Mutating a minibinder against an Aquimarina cupin protein

The target was a cupin domain-containing protein from Aquimarina.

Target sequence, possibly a single domain: MKQQLFYNPINKESIRILKNAVEAGAERIVIEVKLGPNGGNPIHYHKKITEHFFPLEGTLGLHFNGKEVNLNPGEDLAVLPYDNHRFYNPSKAEFISFKVIITPPIESFEWFLKAQFGLVNDGRVFSALQLPKNPLHLLVLLKWGDTQTKSIFYSLAQPLLKLGYIIAKIFGVERKLKLRHC

Starting minibinder sequence: SILDRFAEFYKKHGGNPTFEEKVKFAYELAKELAESDDDDDDDDVSRSGMALYIFFLILIQLDQLQQ

Computed backbone of the complex, before any changes:
């Protein structure tokens, strides 16, 4: 098996990494996503990466800088750094699928993808929020995934978040997540 | 879905809930979620810490929906 399937039973989301960040001459990460009815992720933005979305089957919903966008196969949308976004499946009954091209190919973003699913399958994620129960796990994932939040509460907490990430590194939380899931 | 809960909350408040309304909603929802997701070992301190953590996660997400 050259391509591992990662599955989240909470939102019936699966991904395959078709092109990874560590291959020789890597210029991008490419993933294929299948997403169950009502599935989706929280709103966020990235500082460094572009995510380019290509629907394959069904309609892909995107929250994109405060607006809701529906993409059908043959259409595409590039989410640039600092664009506030989430993806979701607007269907209540059907699975959808889409491809995401991620540039530049940052290795830690691949770790983020794998560990996110690993934590779900370890039971270490709140089912309703789909976020880690352990704040240190959250901080590592946010760092690995280049994940930022536009919120005054998040902005005010930045010094504590930076300290928390340092603590996570010192106590081996980052290393343990990498060894266990990546 | 948690996002359906958020959308319903916003619709109920005319799309522009006050800060106090967001805090109250986040508090009640955080308490609900901390009680329903009880697989972890629990003393009162651990449960209170979890509820506070969830509360801030909800506030952050609500804040983003006003973009």
């Amino acid at each position: 098996m050259k391509q591992q399937l990662f599955y989240n039973p909470i939102n019936k989301e699966s991904i395959r990494i078709l092109k990874n960040a560590v291959e020789a001459g890597a210029e991008r990460i490419v993933i294929e996503v299948k997403l169950g009815p009502n599935g989706g992720n929280p709103i966020h933005y990235h500082k460094k990466i572009t995510e380019h979305f290509f629907p394959l089957e069904g309609t892909l919903g995107l929250h994109f800088n405060g607006k809701e966008v529906n993409l059908n196969p043959g259409e595409d949308l590039a989410v640039l750094p600092y664009d506030n976004h989430r993806f979701y499946n607007p269907s209540k009954a059907e699975f959808i699928s889409f491809k995401v091209i991620i540039t530049p190919p940052i290795e830690s973003f691949e770790w983020f993808l794998k560990a996110q699913f690993g934590l779900v399958n370890d039971g270490r994620v709140f089912s309703a929020l789909q976020l880690p129960k352990n704040p240190l796990h959250l901080l590592v994932l946010l760092k690995w995934g280049d994940t930022q939040t536009k919120s005054i509460f998040y902005s005010l907490a930045q010094p504590l978040l930076k300290l928390g990430y340092i603590i996570a590194k010192i106590f081996g939380v980052e290393r343990k997540l990498k060894l266990r899931h990546c | 879905s948690i996002l359906d809960r958020f959308a319903e909350f916003y619709k109920k408040h005319g799309g522009n809930p006050t800060f106090e309304e967001k805090v109250k909603f986040a508090y009640e929802l955080a308490k609900e979620l901390a009680e329903s997701d009880d697989d972890d070992d629990d003393d009162d301190v651990s449960r209170s810490g979890m509820a506070l953590y969830i509360f801030f996660l909800i506030l952050i997400q609500l804040d983003q929906l006003q973009q």

All structures and changes in binding were predicted by computer, not measured in the lab.

1. The first mutant carried Leu33→Gln in the binder's second helix, where leucine had rested against target Ala128 and Leu129. The mutation was a predicted loss for binding, so the starting design remained the current lead. No reliable bound structure emerged; a polar amide probably suited those nonpolar neighbours poorly.

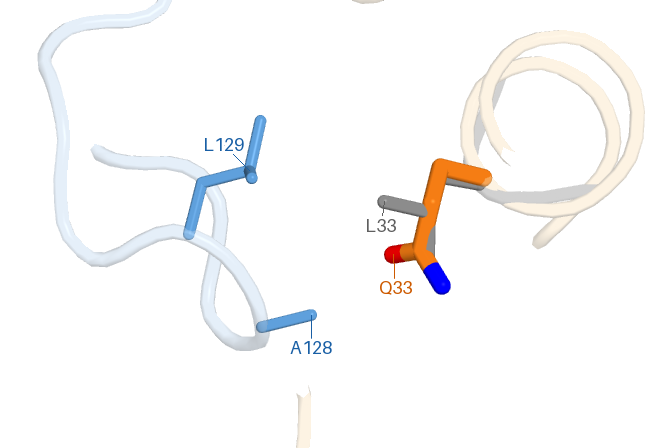
Leu33→Gln is overlaid on the earlier pose beside target Ala128 and Leu129, with the old side chain gray, the new one orange and target residues blue. Each close-up shows one of several predicted models, with close polar atoms joined by dashes; the discussion ignores those that don't recur across predictions.

2. Asp63→Leu changed a third-helix aspartate that touched target Phe153 and hydrogen-bonded to Ser151 and the Ile152 backbone. Against the current lead, the prediction was far worse. The binder could not be placed with confidence, plausibly because leucine's side chain cannot accept hydrogen bonds.

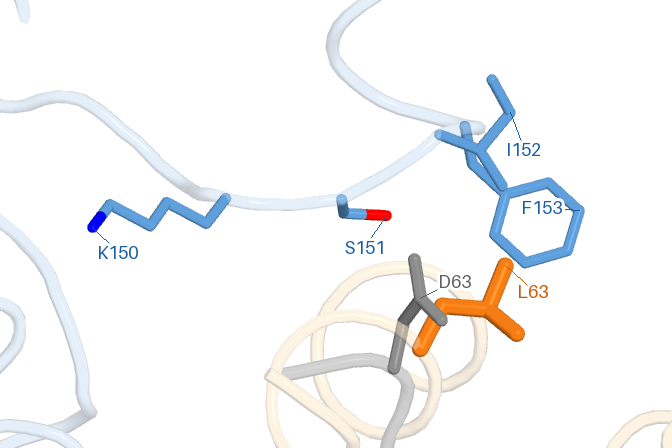
Asp63→Leu is overlaid on the earlier pose near target Ser151, Ile152 and Phe153.

3. Met50→Tyr and Asp63→Gly combined a change opposite target Phe126 with removal of that same aspartate. This mutant was predicted to bind less avidly than the current lead. Its placement was uncertain, and although lost hydrogen bonds offered an explanation, the pair did not separate the two effects.

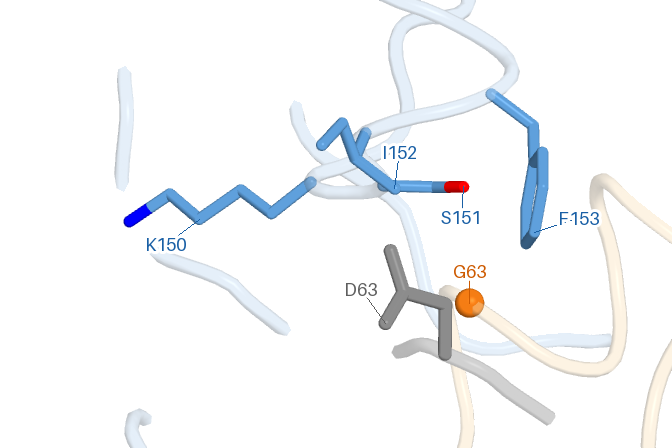
Asp63→Gly appears with target Lys150 through Phe153.

4. Tyr53→Met and Ile54→Phe altered the third helix. Tyr53 had touched target Phe126, Lys133, Pro135 and Leu138 and hydrogen-bonded to the Pro132 backbone, while Ile54 met target Phe126 and Leu129. Together the mutations strongly disfavored modelled binding. No dependable pose resulted. Losing tyrosine's ring and hydroxyl, adding bulk next door, or both may have been responsible.

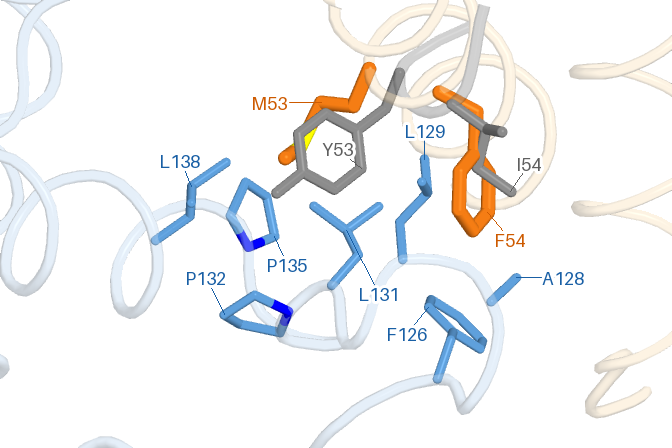
Tyr53→Met and Ile54→Phe are shown among target residues including Phe126, Pro132 and Pro135.

5. Asp40→Asn changed a binder loop residue with no lasting target contact, and Leu59→Ser changed one lying against target Phe153. This binder was expected to bind less avidly than the current lead. The complex was poorly defined, perhaps because small, polar serine could not cover the aromatic ring, though neither mutation was isolated.

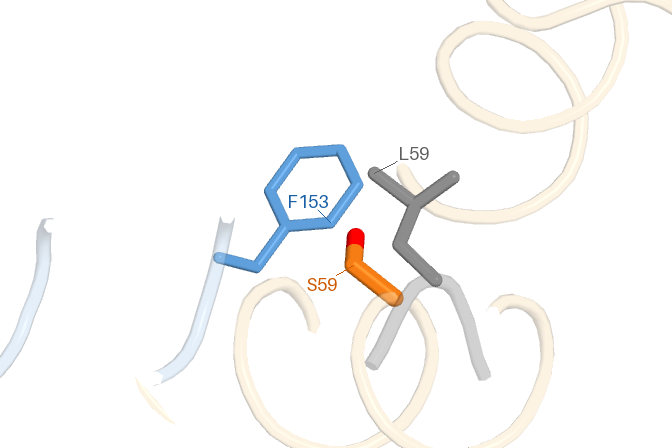
Leu59→Ser is shown beside target Phe153.

6. Asp63→Gly came alone, at the position facing target Ser151, Ile152 and Phe153. It was a large predicted loss for binding. No trustworthy pose was found. With both leucine and glycine faring badly, the likely cause was the missing aspartate, although glycine can also loosen a helix.

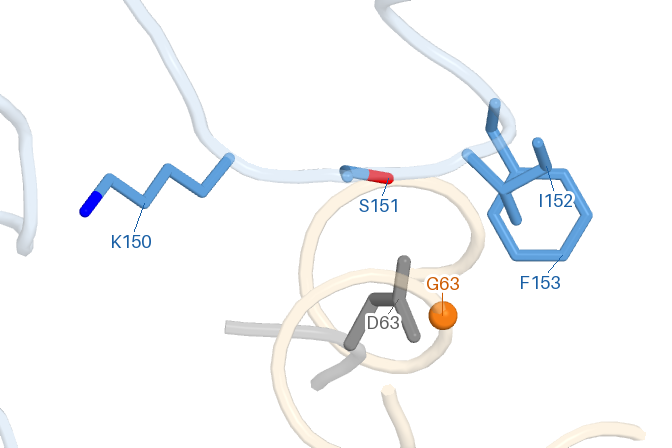
Asp63→Gly is overlaid on the earlier pose with target Lys150 through Phe153.

7. Leu65→Asn replaced a third-helix residue that only grazed target Ile43. Compared with the current lead, computed binding was far worse. The binder found no convincing position, which so faint a contact did not explain. Leucine may instead have supported the binder's own fold.

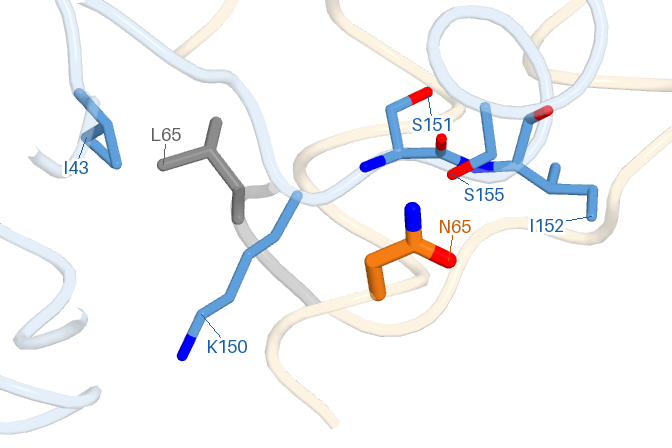
Leu65→Asn is overlaid on the earlier pose near target Ile43, Lys150 and Ser151.

8. Tyr53→Arg replaced the ring nestled among target Phe126, Pro135 and Leu138, and Ile58→Leu changed a residue brushing target Leu129. The mutant was predicted to bind less tightly than the current lead, still the starting design. Its contacts could not be reliably assigned. Charged arginine probably fitted that largely nonpolar site poorly, though Leu58 may have contributed.

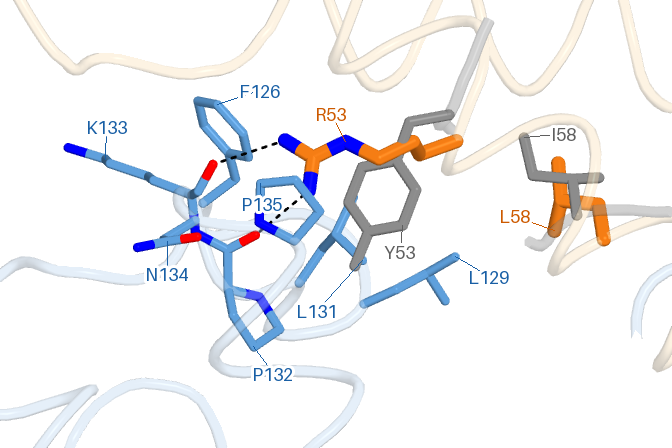
Tyr53→Arg and Ile58→Leu appear with target residues including Phe126, Leu129 and Pro135.

9. Gln61→Arg changed a third-helix residue that scarcely reached target Leu129 and Leu131. The mutation strongly favored predicted binding, and this mutant became the current lead. Arginine lay against target Pro42 and hydrogen-bonded to the Leu129 backbone, suggesting that its length let it bridge two target loops. Binder Leu57 also gained contacts with target Phe126 and Leu129, although binder Asp37 lost its salt bridge to target Lys133.

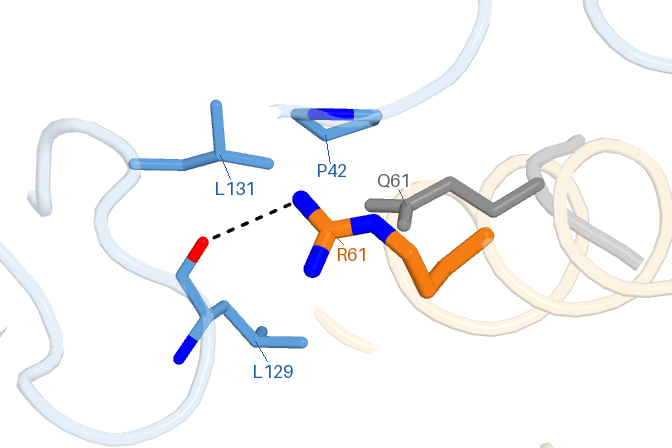
Gln61→Arg is shown with target Pro42, Leu129 and Leu131.

10. Tyr10→Leu in the first helix and Asp42→Met in the loop replaced residues with no persistent target contact. The resulting binder was expected to bind more avidly than the current lead, and both mutations were kept. Neither new residue settled against the target, and binder Asp63 lost its bond to the target Ile152 backbone, so the contacts did not explain the gain.

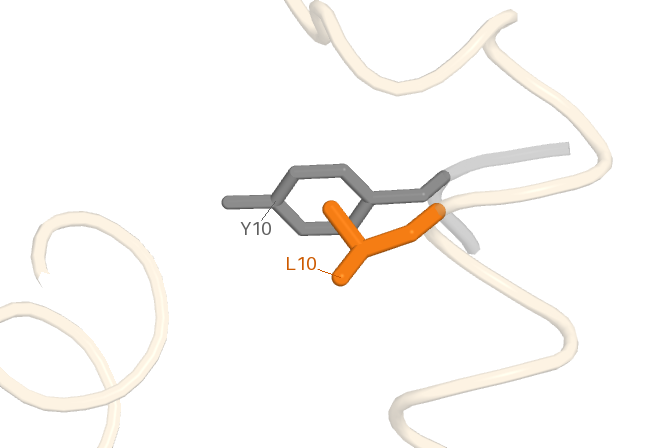
Tyr10→Leu is shown with no target residue close enough to draw.

11. Val23→Ile in the second helix and Asp37→Leu in the loop changed positions that lacked steady target contacts in the current lead. The pair was a predicted gain for binding and was carried forward. Ile23 reached target Phe153 and Leu37 met target Phe126, while binder Asp40 and Asp41 engaged target Arg124 and Lys133, respectively. Extra nonpolar cover for the two rings may have helped, but neither mutation could be credited alone.

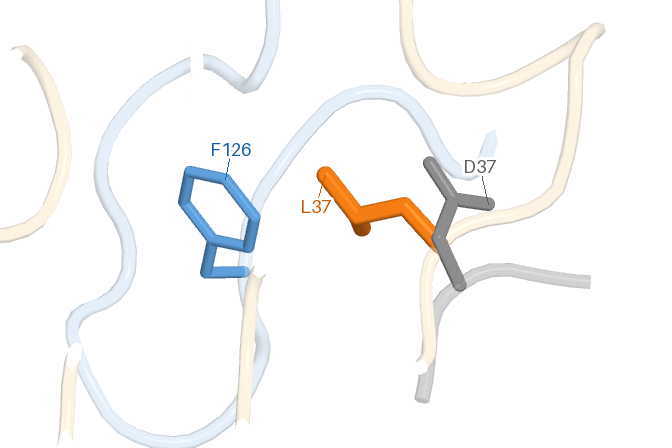
Asp37→Leu appears beside target Phe126.

12. Ile2→Arg and Ile54→Phe replaced residues touching target Ala128 and Phe126, respectively. Relative to the current lead, the prediction was worse. Arg2 held no steady contact, while Phe54 reached target Phe126, Leu131 and Pro135. The binder shifted, and its loop lost salt bridges to target Arg124 and Lys133. The larger ring may have displaced it, though losing Ile2 could also have mattered.

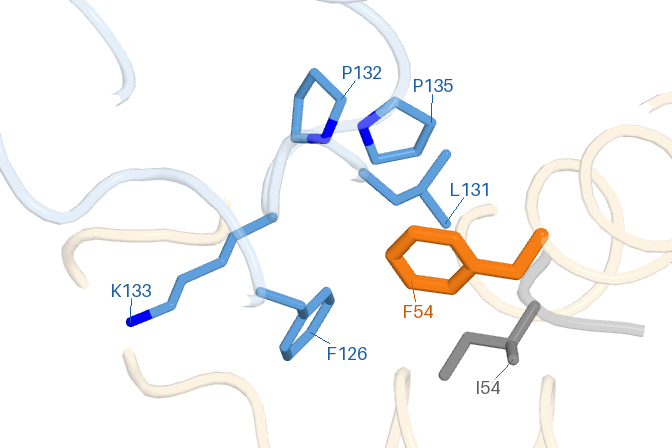
Ile54→Phe is shown with target residues including Phe126, Leu131 and Pro135.

13. Gly49→Phe put a ring at a third-helix position with no regular target contact. This mutant was predicted to bind less avidly than the current lead. Phenylalanine merely brushed target Pro135, while binder Tyr53 lost contact with target Phe126 and binder Asp43 lost its salt bridge to target Arg124. The bulk apparently disturbed neighbouring interactions for little return.

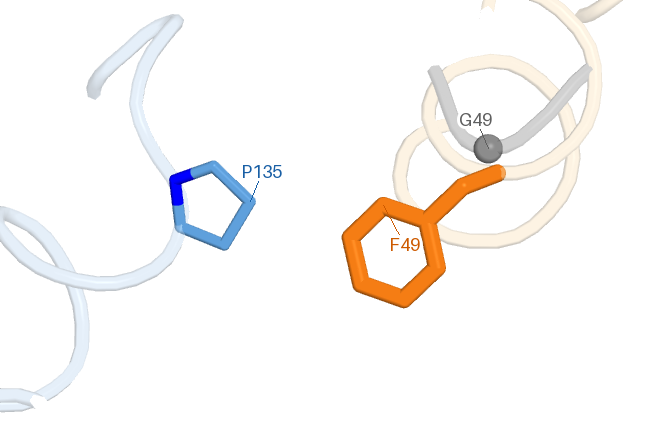
Gly49→Phe appears near target Pro135.

14. Leu59→Val and Ile60→Leu changed two residues against target Phe153, with Ile60 also touching target Thr149 and Tyr154. The pair had a roughly neutral influence on modelled binding and was not kept. Both new residues still met Phe153. Leu60 lost Thr149, while binder Phe56 gained target Ala157 and Leu161, so the nonpolar contacts may have balanced out.

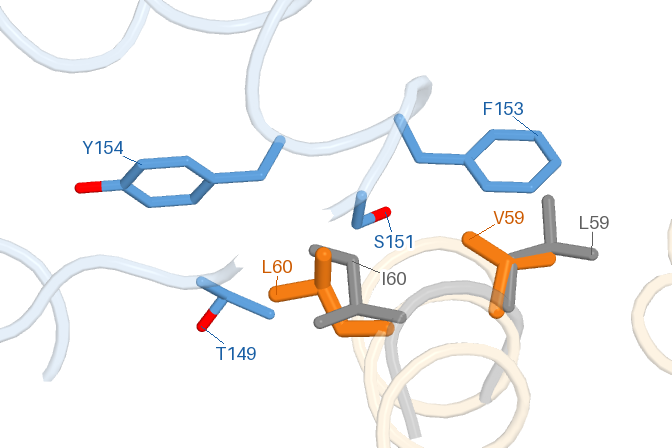
Leu59→Val and Ile60→Leu are shown with target Thr149, Ser151, Phe153 and Tyr154.

15. Leu59→Val returned with Asp63→Gln; both original residues touched target Phe153, and aspartate also hydrogen-bonded to target Ser151. This binder was expected to bind less well than the current lead. The Phe153 contacts and hydrogen bond survived, but glutamine no longer nestled against Ser151. Since Val59 had been tolerated in the previous pair, suspicion fell on the longer, uncharged glutamine.

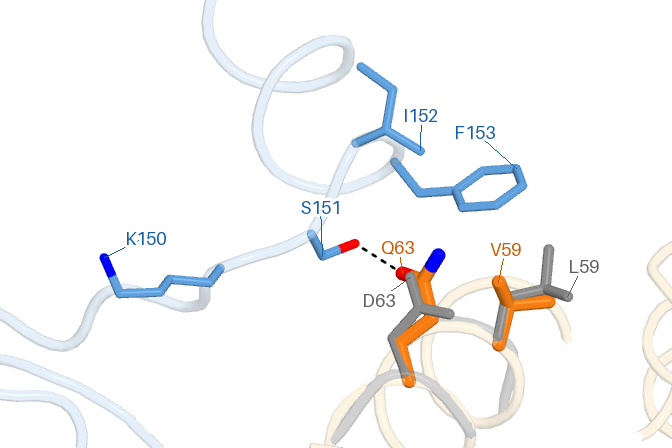
Leu59→Val and Asp63→Gln appear with target Lys150 through Phe153.

16. Tyr53→Leu and Gln64→Leu replaced residues hydrogen-bonded to the target backbone at Pro132 and Ile43, respectively. The pair was a large predicted loss for binding. Both bonds vanished and the binder shifted: Leu53 met target Pro135, Leu139 and Leu160, while Leu64 touched target Ile43 and Thr149. Nonpolar contact seemingly could not replace directional bonds, though each mutation's share was unknown.

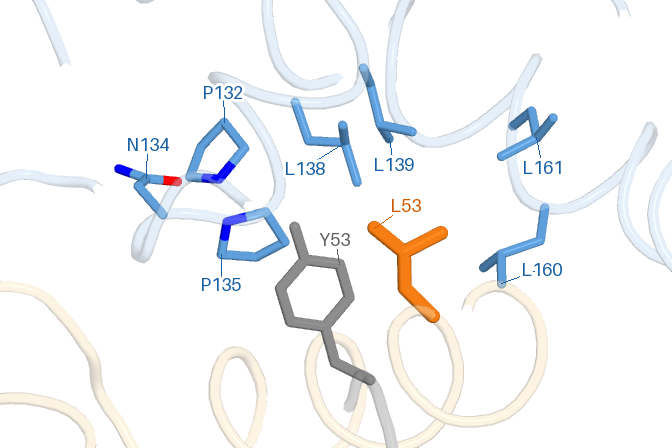
Tyr53→Leu is shown with target residues including Pro132, Pro135, Leu139 and Leu160.

17. Val45→Phe enlarged a loop residue that skimmed target Pro135, and Ile60→Val shortened one touching target Thr149, Phe153 and Tyr154. Against the current lead, predicted binding was better, and both mutations were kept. Phe45 settled on target Pro135 and Leu136, and Val60 retained Thr149 and Tyr154. Binder Phe56 gained target Tyr154 and Ala157, and binder Asp63 regained its bond to target Ile152. Broader loop contact, a closer helix fit, or both may have helped.

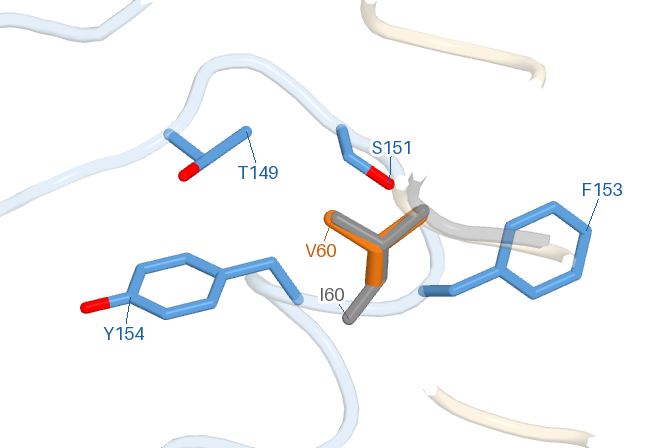
Ile60→Val appears with target Thr149, Ser151, Phe153 and Tyr154.

That mutant was the best design overall, with predicted binding far better than the start. It carried Tyr10→Leu, Val23→Ile, Asp37→Leu, Asp42→Met, Val45→Phe, Ile60→Val and Gln61→Arg.

Final sequence: SILDRFAEFLKKHGGNPTFEEKIKFAYELAKELAESLDDDDMDDFSRSGMALYIFFLILVRLDQLQQ

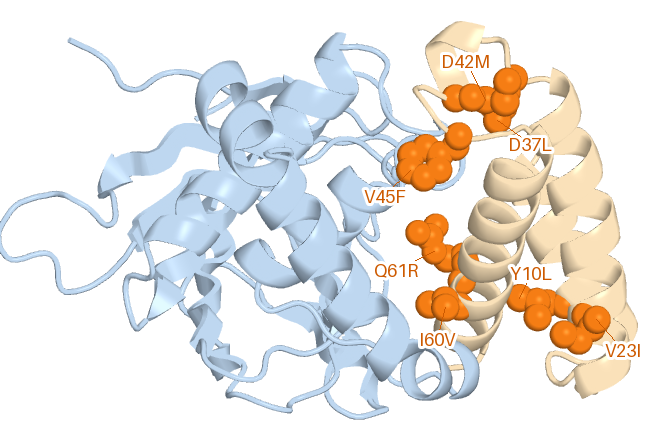
The final complex shows the target in pale blue and the binder in pale orange, with side chains that differ from the start as orange spheres.

The predictions favored a binder whose third helix combined nonpolar contact with hydrogen bonds to the target backbone. The clearest preferences were a long arginine at 61, reaching target Pro42 and Leu129, and a short aspartate at 63, beside target Ser151 and Ile152. Paired mutations also supported keeping aromatic Tyr53 and polar Gln64, bonded to target Pro132 and Ile43.

Around these anchors, the favored design placed aliphatic side chains at 54 and 57 against target Phe126, and at 59 and 60 against target Phe153 and Tyr154. Its loop offered an aromatic ring at 45 to target Pro135 and Leu136, and acids at 41 and 43 to target Lys133 and Arg124. The predictions argued against replacing binder Asp63 or Tyr53, swapping the leucines at 33 or 65 for polar amides, and adding a bulky ring at 49 or, less certainly, at 54.